# Nanobody designs against a DUF924 family protein

The target is a DUF924 family protein from Thioclava, possibly a single domain of it: MEQIANITGFWCAQMGPERWFGEDGDLDEEMRRRFARLWRKARVGTLDGWLESAQGAWALIILLDQMPRHMFRAAPEAWAAEAQALDMAHVATARGYDLQVAGPLRQFFYFPYIHAEDPVAQAHGVALFRDRMPEGSVLDARLRQAVIARFGRFPWRNEIIGRRSTEEEARFLWNGGHALLRQGEEMSITLPAATISREDQF

The starting nanobody, numbered sequentially along its chain, is: EVQLVESGGGLVQAGGSLGLSCSASGLTFSEYFMGWYRQAPGKQREFVARINNIGYLSYADTVKGRFTISRDNAKNTVYLQMNSLKPEDTAVYYCSSFTTKLNYYWGQGTLVTVSS

Predicted structure:
Amino acid sequence: MEQIANITGFWCAQMGPERWFGEDGDLDEEMRRRFARLWRKARVGTLDGWLESAQGAWALIILLDQMPRHMFRAAPEAWAAEAQALDMAHVATARGYDLQVAGPLRQFFYFPYIHAEDPVAQAHGVALFRDRMPEGSVLDARLRQAVIARFGRFPWRNEIIGRRSTEEEARFLWNGGHALLRQGEEMSITLPAATISREDQF
Amino acid sequence: EVQLVESGGGLVQAGGSLGLSCSASGLTFSEYFMGWYRQAPGKQREFVARINNIGYLSYADTVKGRFTISRDNAKNTVYLQMNSLKPEDTAVYYCSSFTTKLNYYWGQGTLVTVSS
């Protein structure tokens, strides 16, 4: 309970949307200092009891899916817990915990689906964003789905995890592929009158 | 449709104060994060302040101690009180509501000019 509140307080007070999807080396270091040991406990199932509440499940998913992307930037550990986070998200959504969390915090239950290198998980994540988040919220999910549909994986991870890129993936990366997708170059998406904000750090 | 409408911008002398407001419609206001961003000519839009739906506040370092964000859920309105204004605060101020990654709602902006 105290550690659940520590994660929630850090994520909501010190981070917020302006930092969730950005890069800040000092904040990365503070997060490692405070939460890396807790992350290692989560990896071996020690914190699975947190799944007994919406708040606990939310914090566990932040710890497994979100915090490693900051704590272990440019290292394989950034994505090492993603399969576990997806399992937790699936349990949480099946229990309706996502629906107990209002507003922008709800989307964190859905990120593990669109982070998965699996087209079935991607399709489920797109549906959750489309059906359970405000109109226009599906943009990032559809951009990631398109990458998985094209390559079966996220090519920008290849070098970091020791995975050889194909020629097509190398051309995609050389052309700044994921940055182009963040700019909304998927032509089937009509942007609303409100402008989109580009915060993709991956 | 979500609409965010800013008001309260204008010309003010350095060291002065100005209050901005943003009226929101088309969303369940109490459940959303509300914030202020600003963009000076030729510069990138930058974060100023945010108030989330569960009581957390955040400020850019450049405005901390001088600016105060607040919300009135009964009026669907977010406020930015700006004190001790400096010429560097000159910008178009945008009301915002964060929804998901890559997706914000934005107002049209209100110009604040701080003369020396």

All structures and binding effects described here are inferred by computation, not observed in experiments.

## 1. R50->I

The starting nanobody is the first template, the design against which swaps are compared. Its CDR2 residue R50 rests against target G16 and P17 and forms a salt bridge with target E18. R50->I is predicted to be deleterious. No reliable binding orientation emerges, perhaps because a purely hydrophobic side chain is a poor neighbor for that glutamate.

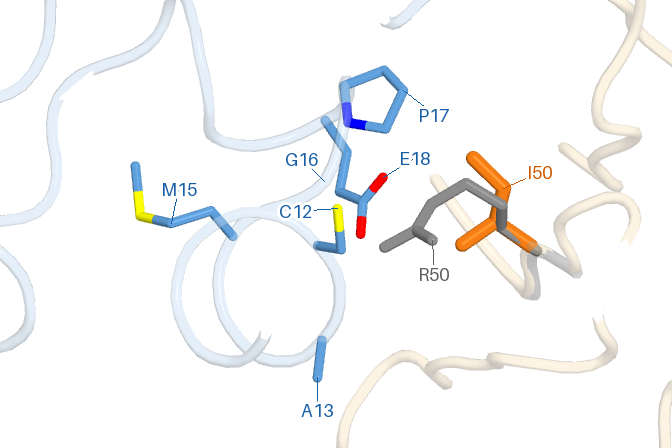
R50->I is overlaid on the template's pose near target G16, P17 and E18, with the old side chain gray, the new one orange and target residues blue. Dashes in these pictures mark polar contacts in a single prediction; a bond that most other predictions lack is treated as absent in the text.

## 2. Y32->S

Binder Y32, in CDR1, only grazes target P104 and P134. With Y32->S, the design comes out behind in the prediction, and its placement is uncertain. Such light contacts explain little, though the ring may help support the loop.

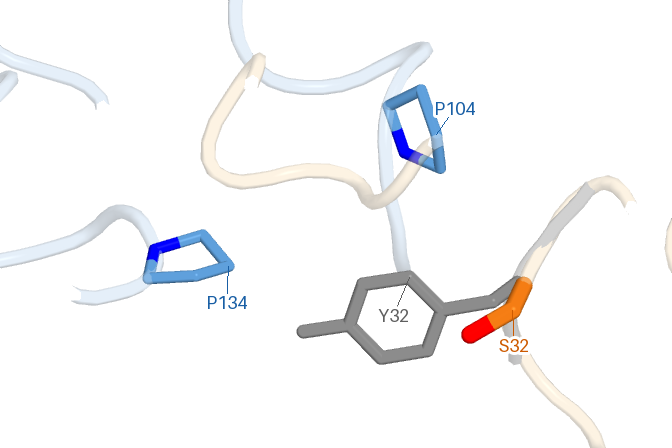
Y32->S is overlaid on the template's pose beside target P104 and P134.

## 3. N52->R

In CDR2, binder N52 brushes target C12. The swap N52->R is computed to be unfavorable. The model cannot place this design with confidence, possibly because a long, charged side chain is hard to accommodate here.

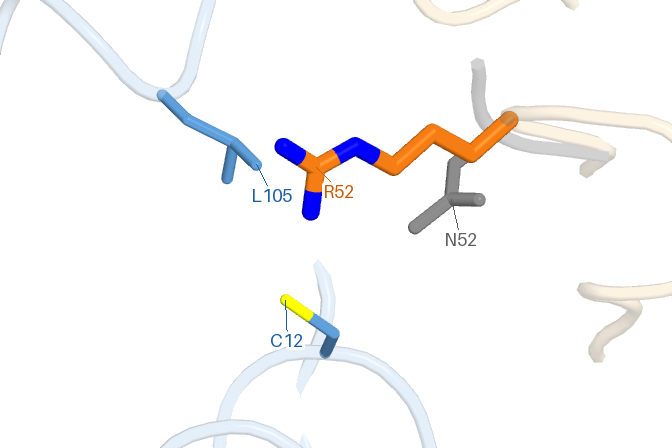
N52->R is overlaid on the template's pose near target C12 and L105.

## 4. N52->I

N52->I puts a branched hydrocarbon at the same binder position, at the edge of target C12. The predicted effect is negative, again without a dependable pose. Since two very different replacements lose ground, asparagine's compact, polar shape may matter to CDR2 itself.

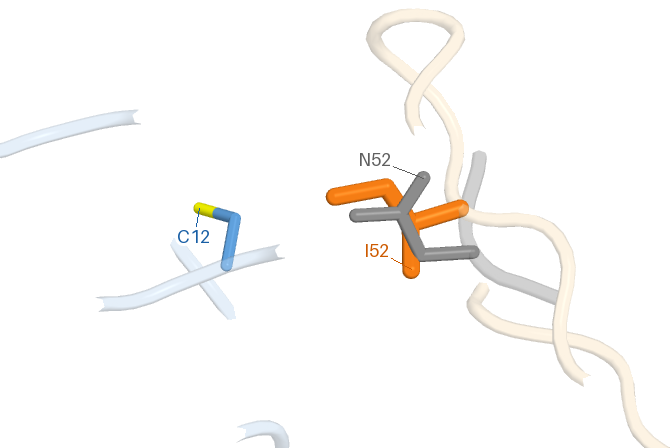
N52->I is shown beside target C12.

## 5. T99->V

Binder T99, in CDR3, makes a backbone hydrogen bond to target Q107. T99->V is predicted to be beneficial, and this design becomes the template.

Valine keeps that bond and adds contact with target P134. Trading a hydroxyl for a methyl preserves the branched shape and probably suits the nonpolar proline ring. Nearby, binder K101 gains a salt bridge with target E185 but loses its backbone bond to target Q107, so loop rearrangement may contribute too.

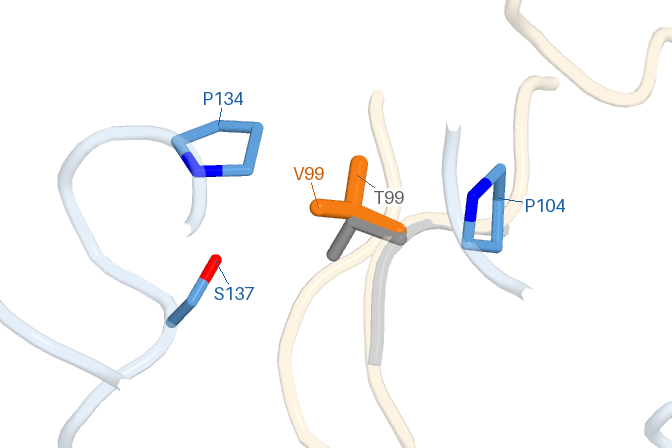
T99->V is shown with target P104, P134 and S137.

## 6. E31->W

Binder E31, in CDR1, lies against target A102. E31->W yields a better predicted binder and is carried forward.

Tryptophan still meets target A102 and spreads over G103, P104, M133 and P134, although binder Y32 gives up contact with that last proline. A broad indole ring likely covers this largely nonpolar patch better than a carboxylate can.

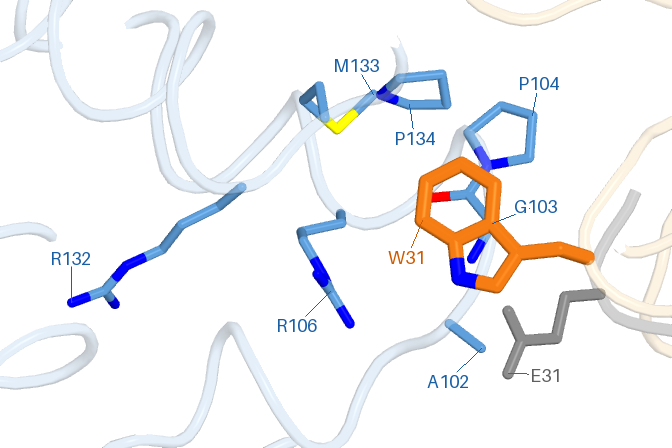
E31->W is shown with target A102, G103, P104, M133 and P134.

## 7. W31->T

W31->T places a small side chain where the binder's tryptophan spans target A102 to P104, M133 and P134. The design falls behind in the prediction, so W31 stays. Threonine reaches only target A102, as glutamate did, supporting the idea that coverage of the patch is what counts.

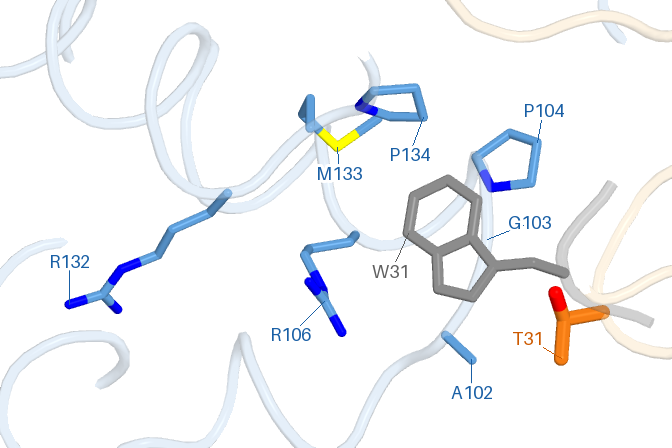
W31->T is shown with target A102, G103, P104, M133 and P134.

## 8. W31->E, V99->S, T100->V and N103->D

This design combines W31->E, V99->S, T100->V and N103->D. In the template, binder W31 covers its nonpolar patch, and V99 meets target Q107 and P134. Binder T100 lies against target Q107 and S137, while N103 touches target G136 and hydrogen-bonds to S137 and the E135 backbone.

The combination is predicted to be strongly deleterious, with no trustworthy pose. Undoing the gain from design 6 probably contributes, but the other swaps cannot be judged individually.

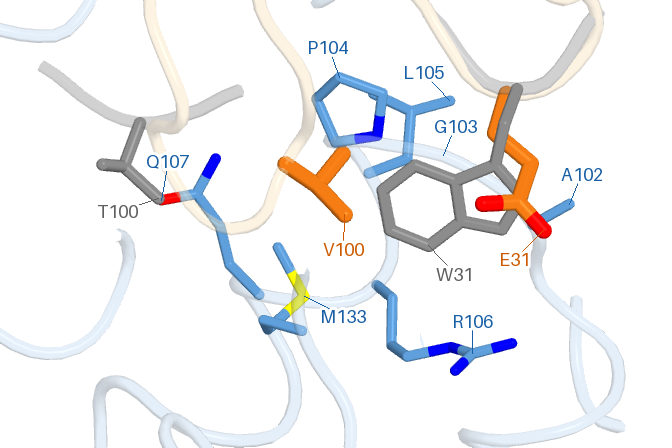
W31->E and T100->V are overlaid on the template's pose near target A102, P104, Q107 and M133.

## 9. F98->Y

Binder F98, in CDR3, nestles among target P17, W20, F21 and P104. F98->Y is computed to be favorable and joins the template.

Tyrosine loses target F21 but keeps the other ring contacts and hydrogen-bonds to target Q107. The backbone bond to that glutamine also passes from binder V99 to K101. Tyrosine probably suits this site because it offers both a ring for the hydrophobic cluster and a hydroxyl for its polar edge.

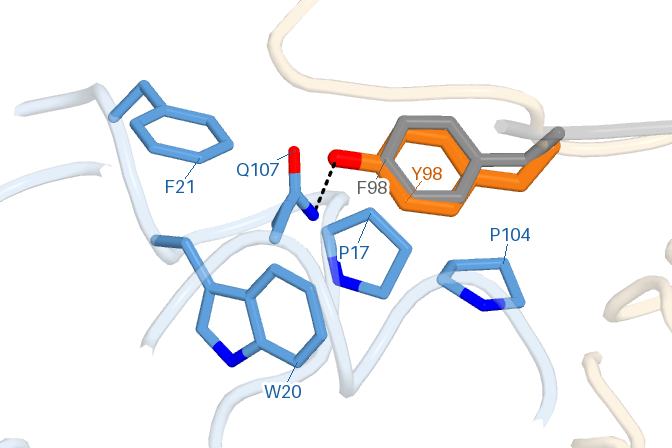
F98->Y is shown among target P17, W20, F21, P104 and Q107.

## 10. N53->I, I54->L, T100->Q and Y104->M

Here N53->I and I54->L in CDR2 accompany T100->Q and Y104->M in CDR3. Binder N53 hydrogen-bonds to the backbone of target A102, and I54 leans on target L105. Binder T100 contacts target Q107 and S137, while Y104 skims target P17 and E18.

The result is a much poorer predicted binder whose orientation is unresolved. Isoleucine's side chain cannot replace the asparagine's hydrogen bond, which is one possible cause, but no swap is isolated.

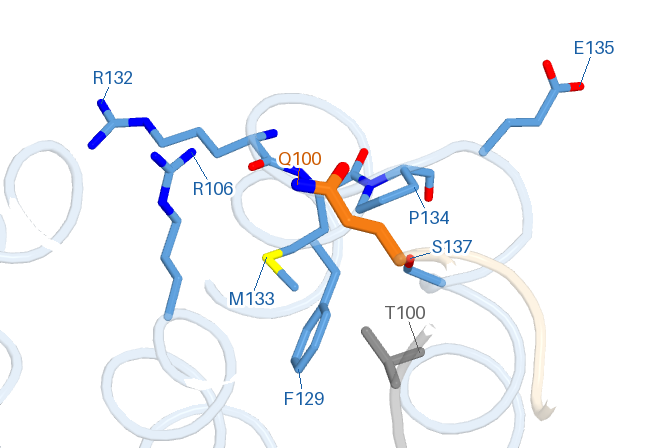
T100->Q is overlaid on the template's pose near target R106, M133, P134 and S137.

## 11. Y104->T

Y104->T changes only the CDR3 tyrosine that lightly touches target P17 and E18. The predicted effect is strongly negative.

Threonine makes no consistent target contact, and the nanobody shifts. Binder I54 leaves target L105, and binder K101 loses its hold on target Q107 and D140, although some contacts form elsewhere. The tyrosine's own faint contacts do not explain so large an effect; it may brace CDR3.

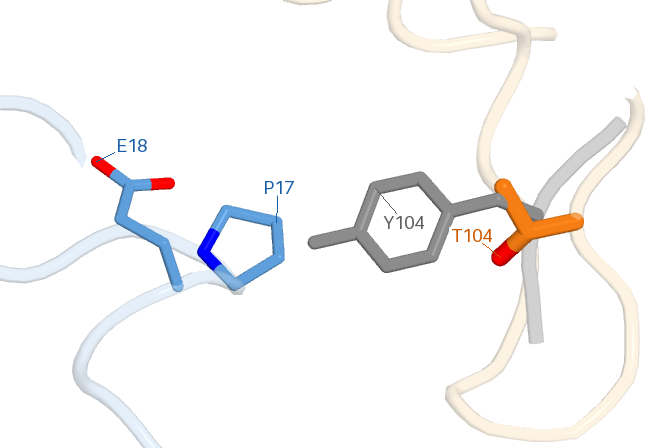
Y104->T is shown near target P17 and E18.

## 12. F33->A

Binder F33, in CDR1, sits against target P17, W20, P104 and L105. With F33->A, the design comes out far behind in the prediction. Alanine retains only a faint touch on target P104, so removing the ring likely leaves a gap in the hydrophobic center of the interface.

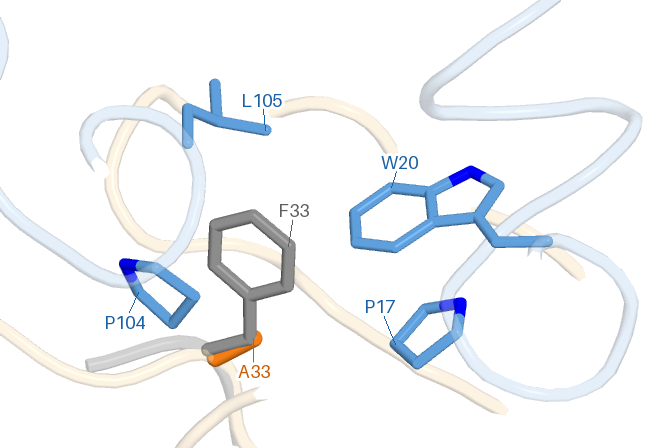
F33->A is shown with target P17, W20, P104 and L105.

## 13. R50->N, T100->S, L102->E and N103->V

This design makes the swaps R50->N, T100->S, L102->E and N103->V. Binder R50 touches target P17, bonds to the C12 backbone and pairs with E18. Binder T100 meets target Q107 and S137, L102 rests on target F21, and N103 grazes target G136 and S137.

Together the swaps are predicted to be beneficial, and all enter the template. The pose shifts, and binder S100 hydrogen-bonds to target S137. The other new residues make only glancing contacts: N50 with target P17 and E18, E102 with target F21, and V103 with target G136.

The new bond may help, but no single swap can be credited. The salt bridge from position 50 is evidently dispensable in this setting, where the replacement, unlike isoleucine in design 1, remains polar.

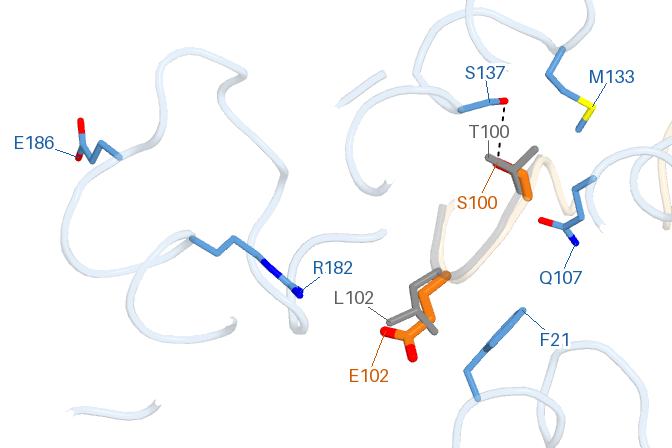
L102->E and T100->S are shown with target F21, Q107, M133 and S137.

## 14. Y98->H

Y98->H replaces the binder tyrosine that contacts target P17, W20 and P104 and hydrogen-bonds to Q107. The swap is computed to be unfavorable, and Y98 is retained.

Histidine keeps the ring contacts but lacks the bond to target Q107. The pose moves, and binder S100 now touches target S137 without bonding to it. Like phenylalanine, histidine probably lacks a polar group positioned to reach the glutamine.

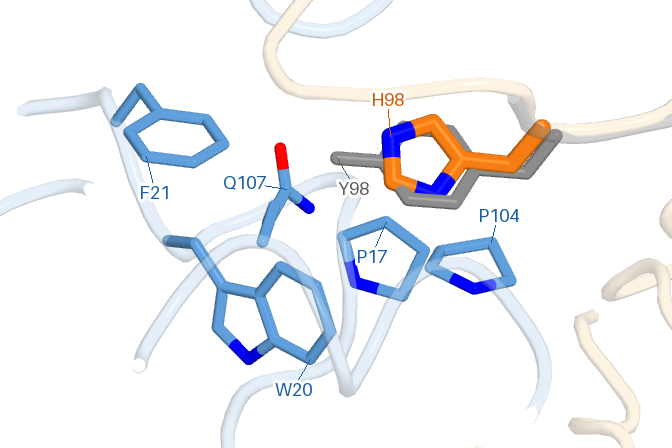
Y98->H is shown among target P17, W20, F21, P104 and Q107.

## 15. N53->E

Binder N53 hydrogen-bonds to the backbone of target A102. N53->E is predicted to be strongly deleterious.

Glutamate merely brushes that alanine. Binder W31 also loses target P104 and M133, and binder E102 comes near the like-charged target D140. Asparagine's amide can donate a hydrogen bond to a backbone carbonyl, whereas neither a carboxylate nor the isoleucine in design 10 can, which may account for the loss.

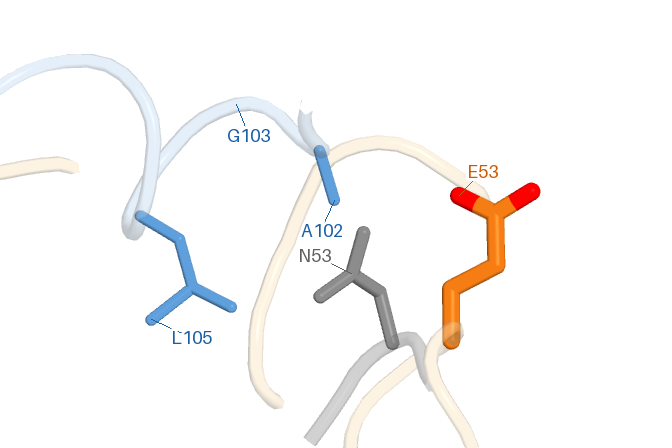
N53->E is shown beside target A102, G103 and L105.

## What this target wants from a binder

Design 13 is the best overall, a far better predicted binder than the start, with a confidently modelled interface. It carries E31->W, R50->N, F98->Y, T99->V, T100->S, L102->E and N103->V.

Its sequence is: EVQLVESGGGLVQAGGSLGLSCSASGLTFSWYFMGWYRQAPGKQREFVANINNIGYLSYADTVKGRFTISRDNAKNTVYLQMNSLKPEDTAVYYCSSYVSKEVYYWGQGTLVTVSS

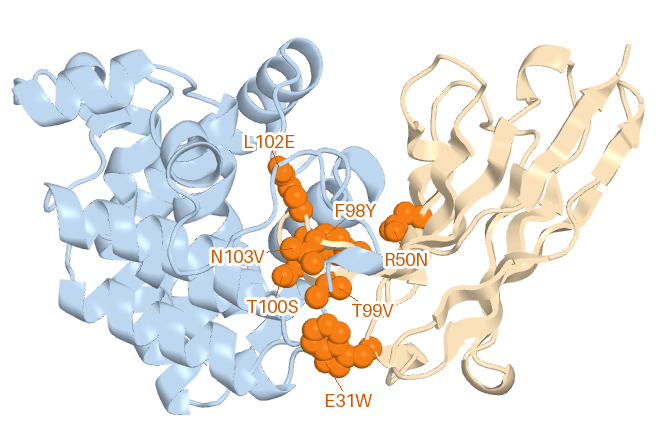
The final complex shows the target in pale blue and the binder in pale orange, with side chains that differ from the start as orange spheres.

The predictions favor aromatic rings over the target's proline-rich surface. Binder F33 and Y98 share target P17, W20 and P104, while W31 covers the patch from target A102 to P134, with the small, nonpolar V99 alongside.

Around this core, they favor well-placed polar groups: binder N53 for the target A102 backbone, Y98 for target Q107 and, less certainly, S100 for target S137. The final model also has binder I54 on target L105, Y56 on the helix bearing target C12, S58 bonded to target E18, and K101 paired with target D140, though none was tested alone.

The predictions argue against shrinking the rings at binder positions 31, 33 and 98, placing an acid at 53, or putting isoleucine at 50. They also favor keeping binder Y32, N52 and Y104, whose replacements are computed to be unfavorable even though these residues make little contact with the target when tested.